User: The target is a DUF4176 domain-containing protein from Bacillota: MIPLEMPSLLPLGSVVTLKEGSKRIMIIGRLQRDKQTGEWFDYAAVLWPEGLIRSDRVFLFNQEDIRLIHFIGLQDRYEFEFRSVLEEKWKELEQEDKQ
The starting design is an 84-residue minibinder: GIGEILYFEVIVELVNEEGEITHSASIVSVRNGATGPDLDLVKREAMQIHEAMYRKGLPDPLPLRSVRVVSIRRLTDEEAAPYR

In silico complex, binder last:
């Protein structure tokens, strides 16, 4: 039996609520840098279903900040293939932190 | 025709012990003539990602009360083109 590889991060389009909030937000980015602090976050998200129509607000947060997953985004062959790319990007970011 | 690859969108509903609902969307392939998508596999994969993502930040797992397929939709040829 081959063990299943667990994804490191939720797919784009996933919808969650954070521990520190009540609004639903949709993940639009992964491994995102906060431009002001240079800190890396697991996710970037926008309000669901509003998106950016009324606000430029982007939420930056990590996996442990999530309270509830409302929707796990689309999982197809391309999302599976991209998971290894995300893992390699993560390793790059950890090495850059050594500056 | 028989033998070609068909693609389906499958939506799974997961409900935890507190009654909170998660949906998950997958694209799966099936050889024409088979009995359909492997729904048990799709459900197991949705359960596994949900459990892994929920456990991060929590000391105990949040058990599921139910897991069921709520939608199965065959993709049109146009929709399936990226997968071929």
């Amino acid at each position: 039996m081959i063990p299943l590889e667990m994804p490191s991060l939720l797919p784009l389009g996933s919808v969650v609520t954070l521990k520190e909030g009540s609004k639903r937000i949709m993940i639009i980015g992964r491994l995102q840098r906060d431009k002001q602090t240079g800190e890396w976050f697991d996710y970037a998200a926008v309000l669901w279903p509003e998106g950016l129509i009324r606000s430029d607000r982007v939420f930056l947060f990590n996996q442990e900040d999530i309270r509830l997953i409302h929707f796990i985004g689309l999982q197809d062959r391309y999302e599976f293939e991209f998971r290894s790319v995300l893992e390699e990007k993560w390793k790059e970011l950890e090495q850059e932190d050594k500056q | 025709g028989i033998g070609e690859i068909l693609y389906f969108e499958v939506i799974v509903e997961l409900v935890n012990e507190e009654g909170e609902i998660t949906h998950s969307a997958s694209i799966v392939s099936v050889r024409n003539g088979a009995t359909g998508p492997d729904l048990d596999l799709v459900k197991r994969e949705a359960m596994q990602i949900h459990e892994a993502m929920y456990r991060k930040g929590l000391p105990d797992p949040l058990p599921l009360r139910s897991v069921r397929v709520v939608s199965i939709r065959r993709l049109t040829d146009e929709e399936a083109a990226p997968y071929r």
Where do they meet?

Advisor: Binder strand 2 pairs with the target backbone from His70 to Gln75. Binder helix 1 lies against target Pro7, Leu10 and Ile69, while helix 2 reaches target Asp76 to Tyr78. All structures and outcomes here are computed predictions, not measurements. Each trial modifies the template, meaning the best design so far.

User: What do Glu20Pro and Ile49Ala do?

Advisor: The design ranks far lower, with no reliable pose. In the template, binder Glu20 forms a salt bridge with target Arg67, and binder Ile49 touches target Pro7 and Ile72. Proline may distort the strand, and alanine may leave a gap.

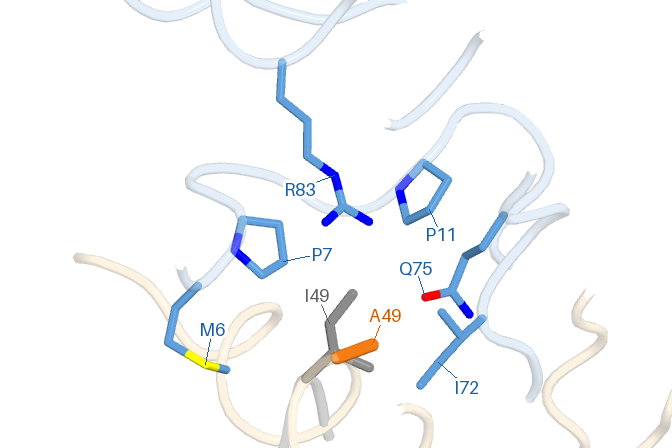
Ile49Ala overlaid on the template pose near target Pro7 and Ile72, with the old side chain gray, the new orange and target residues blue. Each close-up shows one of several predicted models, with close polar atoms joined by dashes; the text follows the consensus of the predictions, so the two can differ.

User: And Ile21Val with Ala25His?

Advisor: This ranks lower, and its placement is uncertain. Binder Ile21 only grazes the target, whereas Ala25 bonds to the backbone of target Ile72 and Gln75 beside Phe71 and Leu74. Histidine may be too bulky there.

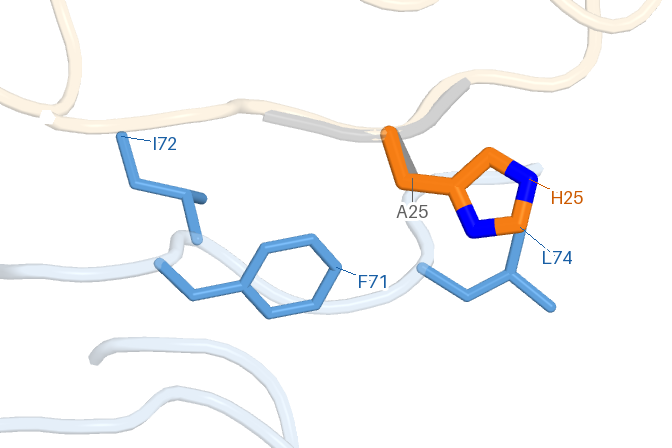
Ala25His beside target Phe71, Ile72 and Leu74.

User: What about Ser24Pro and Lys56Arg?

Advisor: They rank far lower, without a dependable pose. Binder Ser24 hydrogen-bonds to target Gln75 in the template, and binder Lys56 to target Ser8. Proline in the middle of the pairing strand is the likelier problem, though neither substitution is isolated.

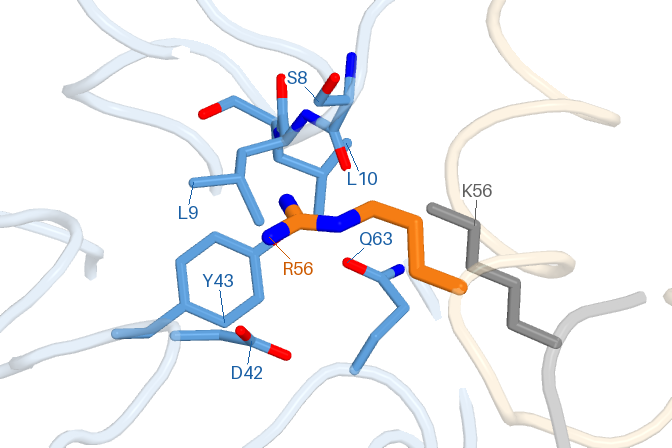
Lys56Arg overlaid on the template pose near target Ser8 and Gln63.

User: How do Ser26Thr and Ile27Val fare?

Advisor: The ranking is about the same, so the template stays. Binder Thr26 gains contact with target Gln75. The shorter Val27 keeps its backbone bond to that residue but loses target Leu74 and Asp76, so the changes may offset each other.

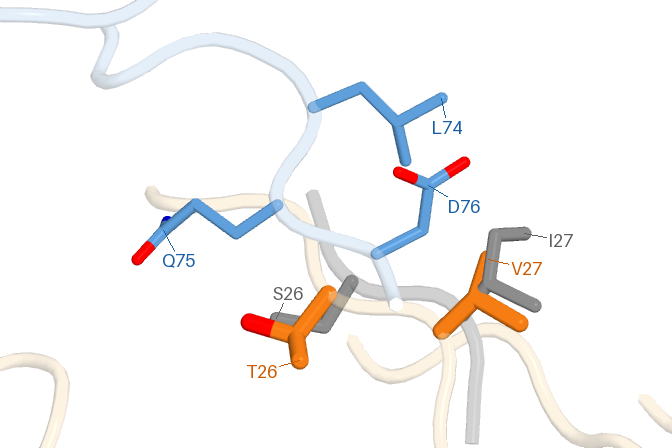
Ile27Val and Ser26Thr beside target Leu74, Gln75 and Asp76.

User: What happens with Thr22Phe and Tyr54Val?

Advisor: The pair ranks far lower and cannot be placed reliably. Both original side chains lie against target Ile69 and hydrogen-bond to its backbone. Neither replacement has a hydroxyl, which plausibly removes that anchor.

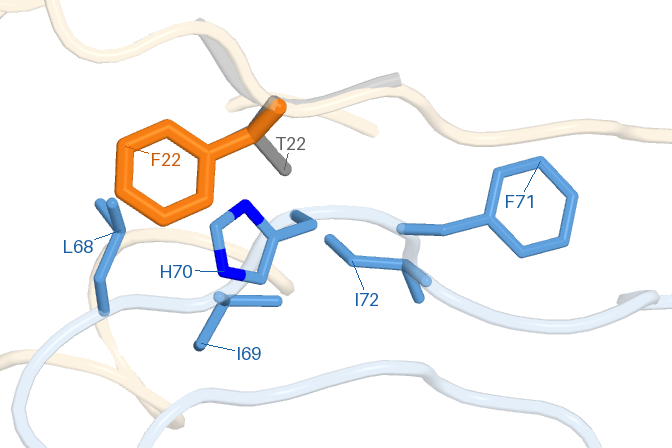
Thr22Phe overlaid on the template pose near target Ile69 and Ile72.

User: And Ser24Leu with Ser26Leu?

Advisor: These rank far lower, with no clear pose. The binder serines sit near target Ile72 and Gln75, where two leucines may crowd the paired backbones apart.

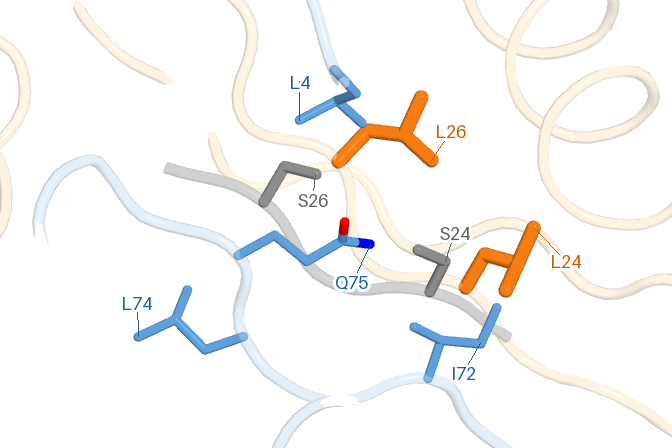
Ser24Leu and Ser26Leu near target Ile72, Leu74 and Gln75.

User: What about Gly57Ser and Pro82Ile?

Advisor: This design ranks far higher and becomes the template. In binder helix 1, Gly57 made little contact, but Ser57 hydrogen-bonds to the backbone of target Ser8 and rests against Leu10. Binder Ile82 keeps proline's backbone bond to target Tyr78.

The pose shifts: binder Ile49 moves from target Ile72 to Gln75 and Phe80, and binder Ser24 loses its bond to target Gln75. The new serine may secure the helix against the target loop, but either substitution could contribute.

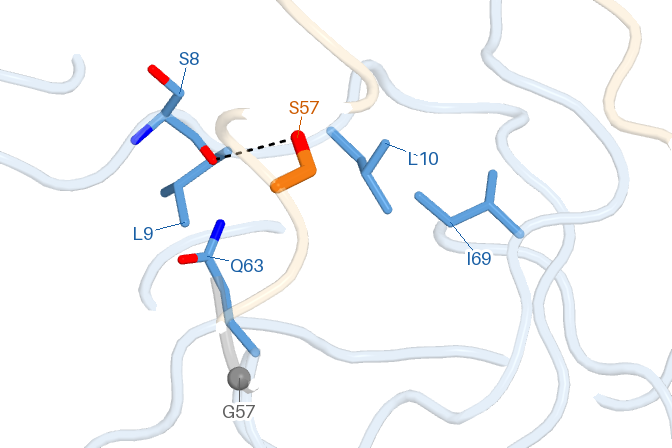
Gly57Ser near target Ser8 and Leu10, with the old binder overlaid on the new pose.

User: How do Ser26Val and Tyr83Leu compare with that template?

Advisor: They rank far lower. Binder Val26 still touches target Gln75, while binder Leu83 keeps contact with target Asp76 and Tyr78 but lacks tyrosine's hydrogen bond to Asp76. That loss may matter, as may a pose shift that takes binder Ile49 off target Gln75 and Phe80.

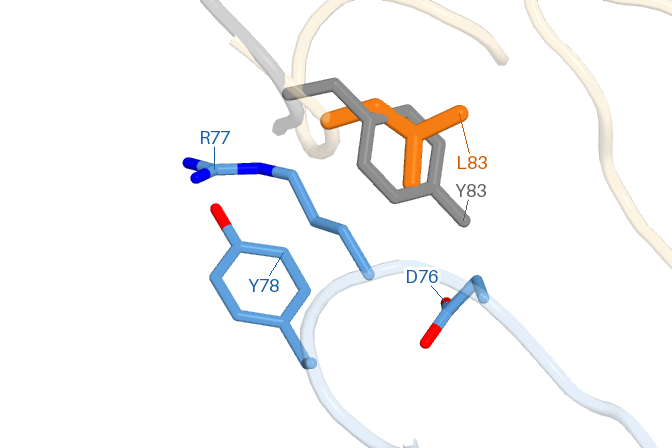
Tyr83Leu beside target Asp76, Arg77 and Tyr78.

User: What do Thr22Phe and Lys56Ala give?

Advisor: A far lower rank. Binder Ala56 stays against target Ser8, adding a backbone bond. Binder Phe22 gains contact with target His70 but loses threonine's bond to target Ile69. Binder His23 also loses a backbone bond and Glu20 its salt bridge, suggesting that the ring pries up this end of the strand.

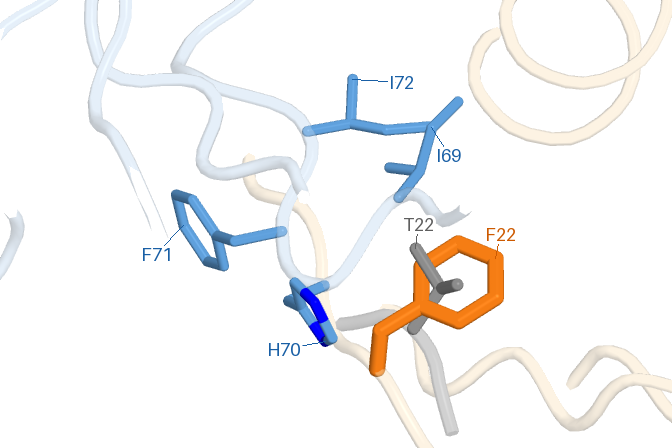
Thr22Phe beside target Ile69, His70 and Ile72.

User: And Glu20Asp with Met53Ala?

Advisor: The rank barely moves, and neither is kept. Binder Asp20 loses the salt bridge to target Arg67. Binder Ala53 retains only target Ile72 from methionine's broad patch, which includes Leu9 to Pro11. A new salt bridge from binder Arg55 to target Glu5 may compensate.

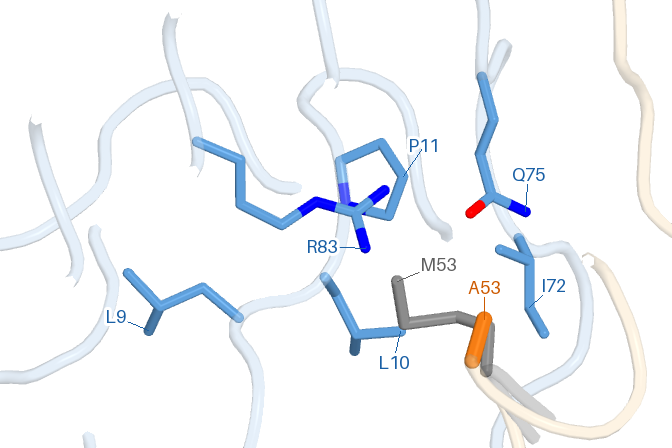
Met53Ala near target Leu9, Leu10, Pro11 and Ile72.

User: What about His23Gly and Ile27Val?

Advisor: The variant ranks lower. Binder His23 pairs with the backbone of target His70 and Ile72 and leans on Phe71. Gly23 hardly makes contact, Val27 has no steady partner, and binder residues 22 and 24 now pair with target Ile72. Glycine's flexibility probably lets the strand slip.

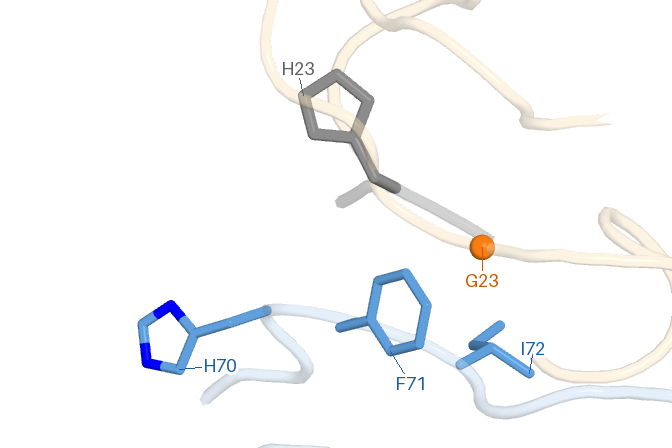
His23Gly beside target His70, Phe71 and Ile72.

User: How do Glu20Leu and His23Asn fare?

Advisor: They rank lower. Binder Asn23 preserves histidine's contacts, while Leu20 stays on target Leu68 without the salt bridge to Arg67. The Glu20Asp variant loses that bridge without dropping, so the contacts do not fully explain this result.

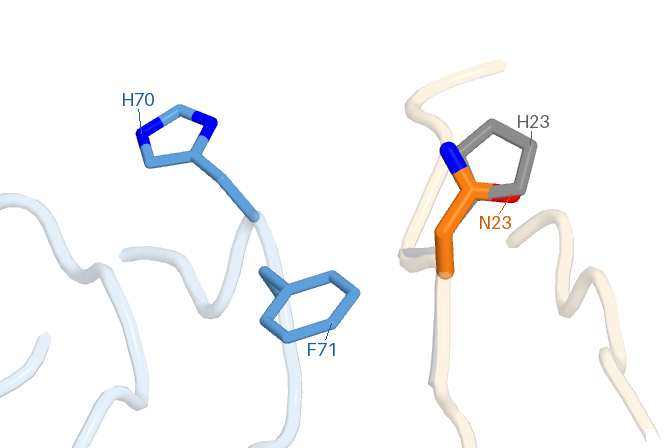
His23Asn beside target His70 and Phe71.

User: What happens with Ile27Arg and Pro59Asn?

Advisor: This trial ranks far lower. Binder Arg27 keeps its backbone bond but leaves target Leu74, and Asn59, in a binder loop, loses proline's contact with target Glu64. Binder Glu20 and Lys56 also lose contacts. A charge may suit the nonpolar leucine poorly, or the loop may need proline's rigidity.

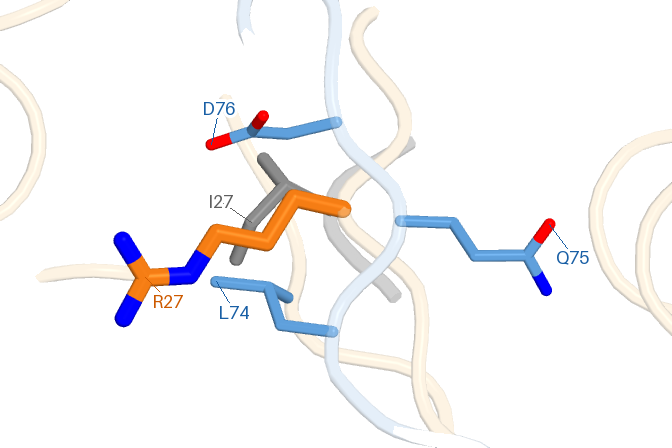
Ile27Arg near target Leu74, Gln75 and Asp76.

User: And Ile21Val with Ser24Ala?

Advisor: The pair ranks higher, and both enter the template. Binder Val21 remains marginal to the interface, and Ala24 touches target Ile72 as serine does. The contacts show no clear cause, though alanine may suit that nonpolar neighbour better than a hydroxyl no longer bonded to the target.

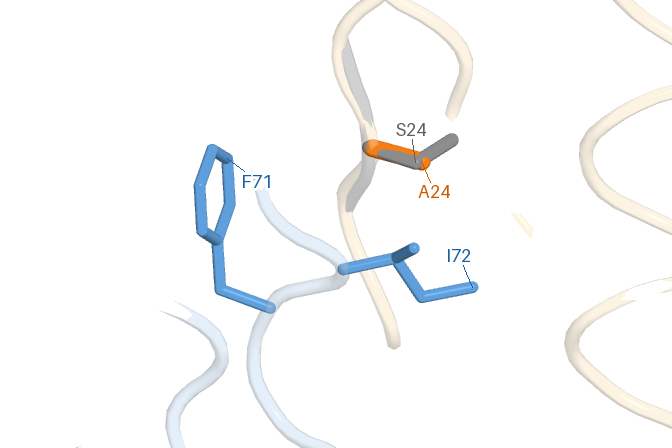
Ser24Ala beside target Phe71 and Ile72.

User: What do His23Leu and Ser57Leu do?

Advisor: They rank lower. Binder Leu23 keeps histidine's contacts. Binder Leu57 gives up the hydrogen bond to target Ser8 and spreads over Leu9, Leu10 and Ile69, while binder Met53 loses target Leu9, Leu10 and Ile72. The leucine seems to compete with methionine for one surface.

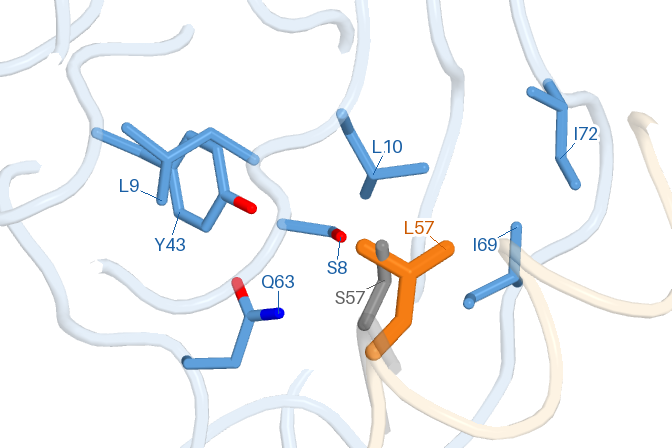
Ser57Leu near target Ser8, Leu9, Leu10 and Ile69.

User: What about Ile49Leu and Tyr83Asn?

Advisor: The result is roughly level, leaving the template unchanged. Binder Leu49 still meets target Gln75 and Phe80. Binder Asn83 only brushes target Asp76 to Tyr78, but binder Arg84 picks up a backbone bond to target Arg77. Tyrosine's hydrogen bond therefore looks dispensable here, and probably does not alone explain the Tyr83Leu variant.

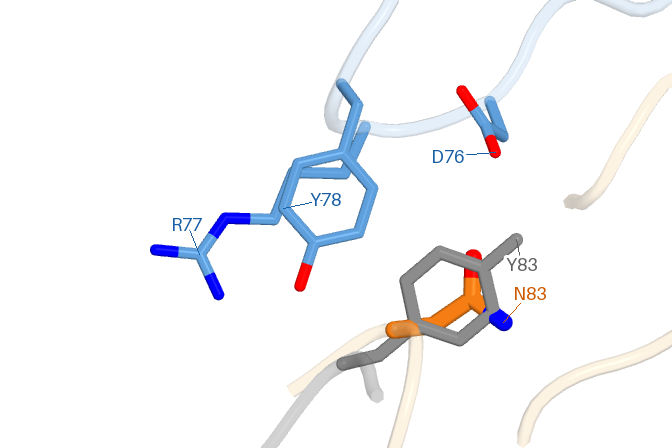
Tyr83Asn near target Asp76, Arg77 and Tyr78.

User: Which design is best overall?

Advisor: The one carrying Ile21Val, Ser24Ala, Gly57Ser and Pro82Ile, which ranks far higher than the start and has a confidently predicted interface: GIGEILYFEVIVELVNEEGEVTHAASIVSVRNGATGPDLDLVKREAMQIHEAMYRKSLPDPLPLRSVRVVSIRRLTDEEAAIYR

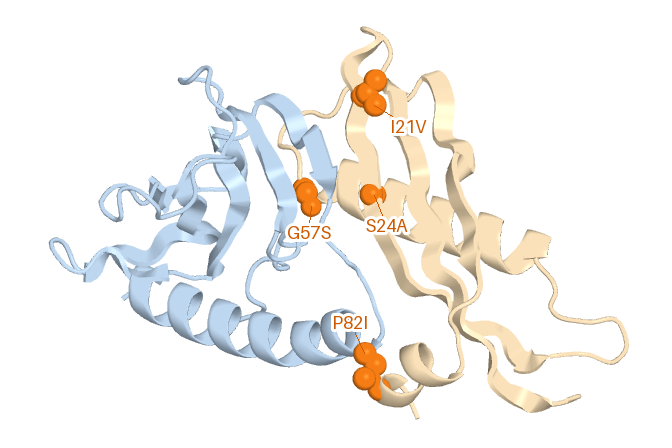
The final complex, with the target pale blue, the binder pale orange and side chains that differ from the start as orange spheres.

User: What does this target want from a binder?

Advisor: The predictions favor a strand paired with target His70 to Gln75. On the binder, that means a hydroxyl at Thr22 for the backbone of target Ile69, small residues at 24 and 25, and a nonpolar Ile27 beside target Leu74. In helix 1, they favor an aliphatic residue at 49 against target Phe80 and a small hydrogen-bond donor at 57 for target Ser8. Ser57 is favored together with Ile82, whose backbone meets target Tyr78. Binder Met53 and Tyr83 make broad contacts but appear replaceable when other contacts compensate.

Because substitutions come in pairs, these preferences are inferences. The predictions argue against proline or glycine in the pairing strand, bulk at binder positions 22, 24, 25 and 57, and possibly charge at 27.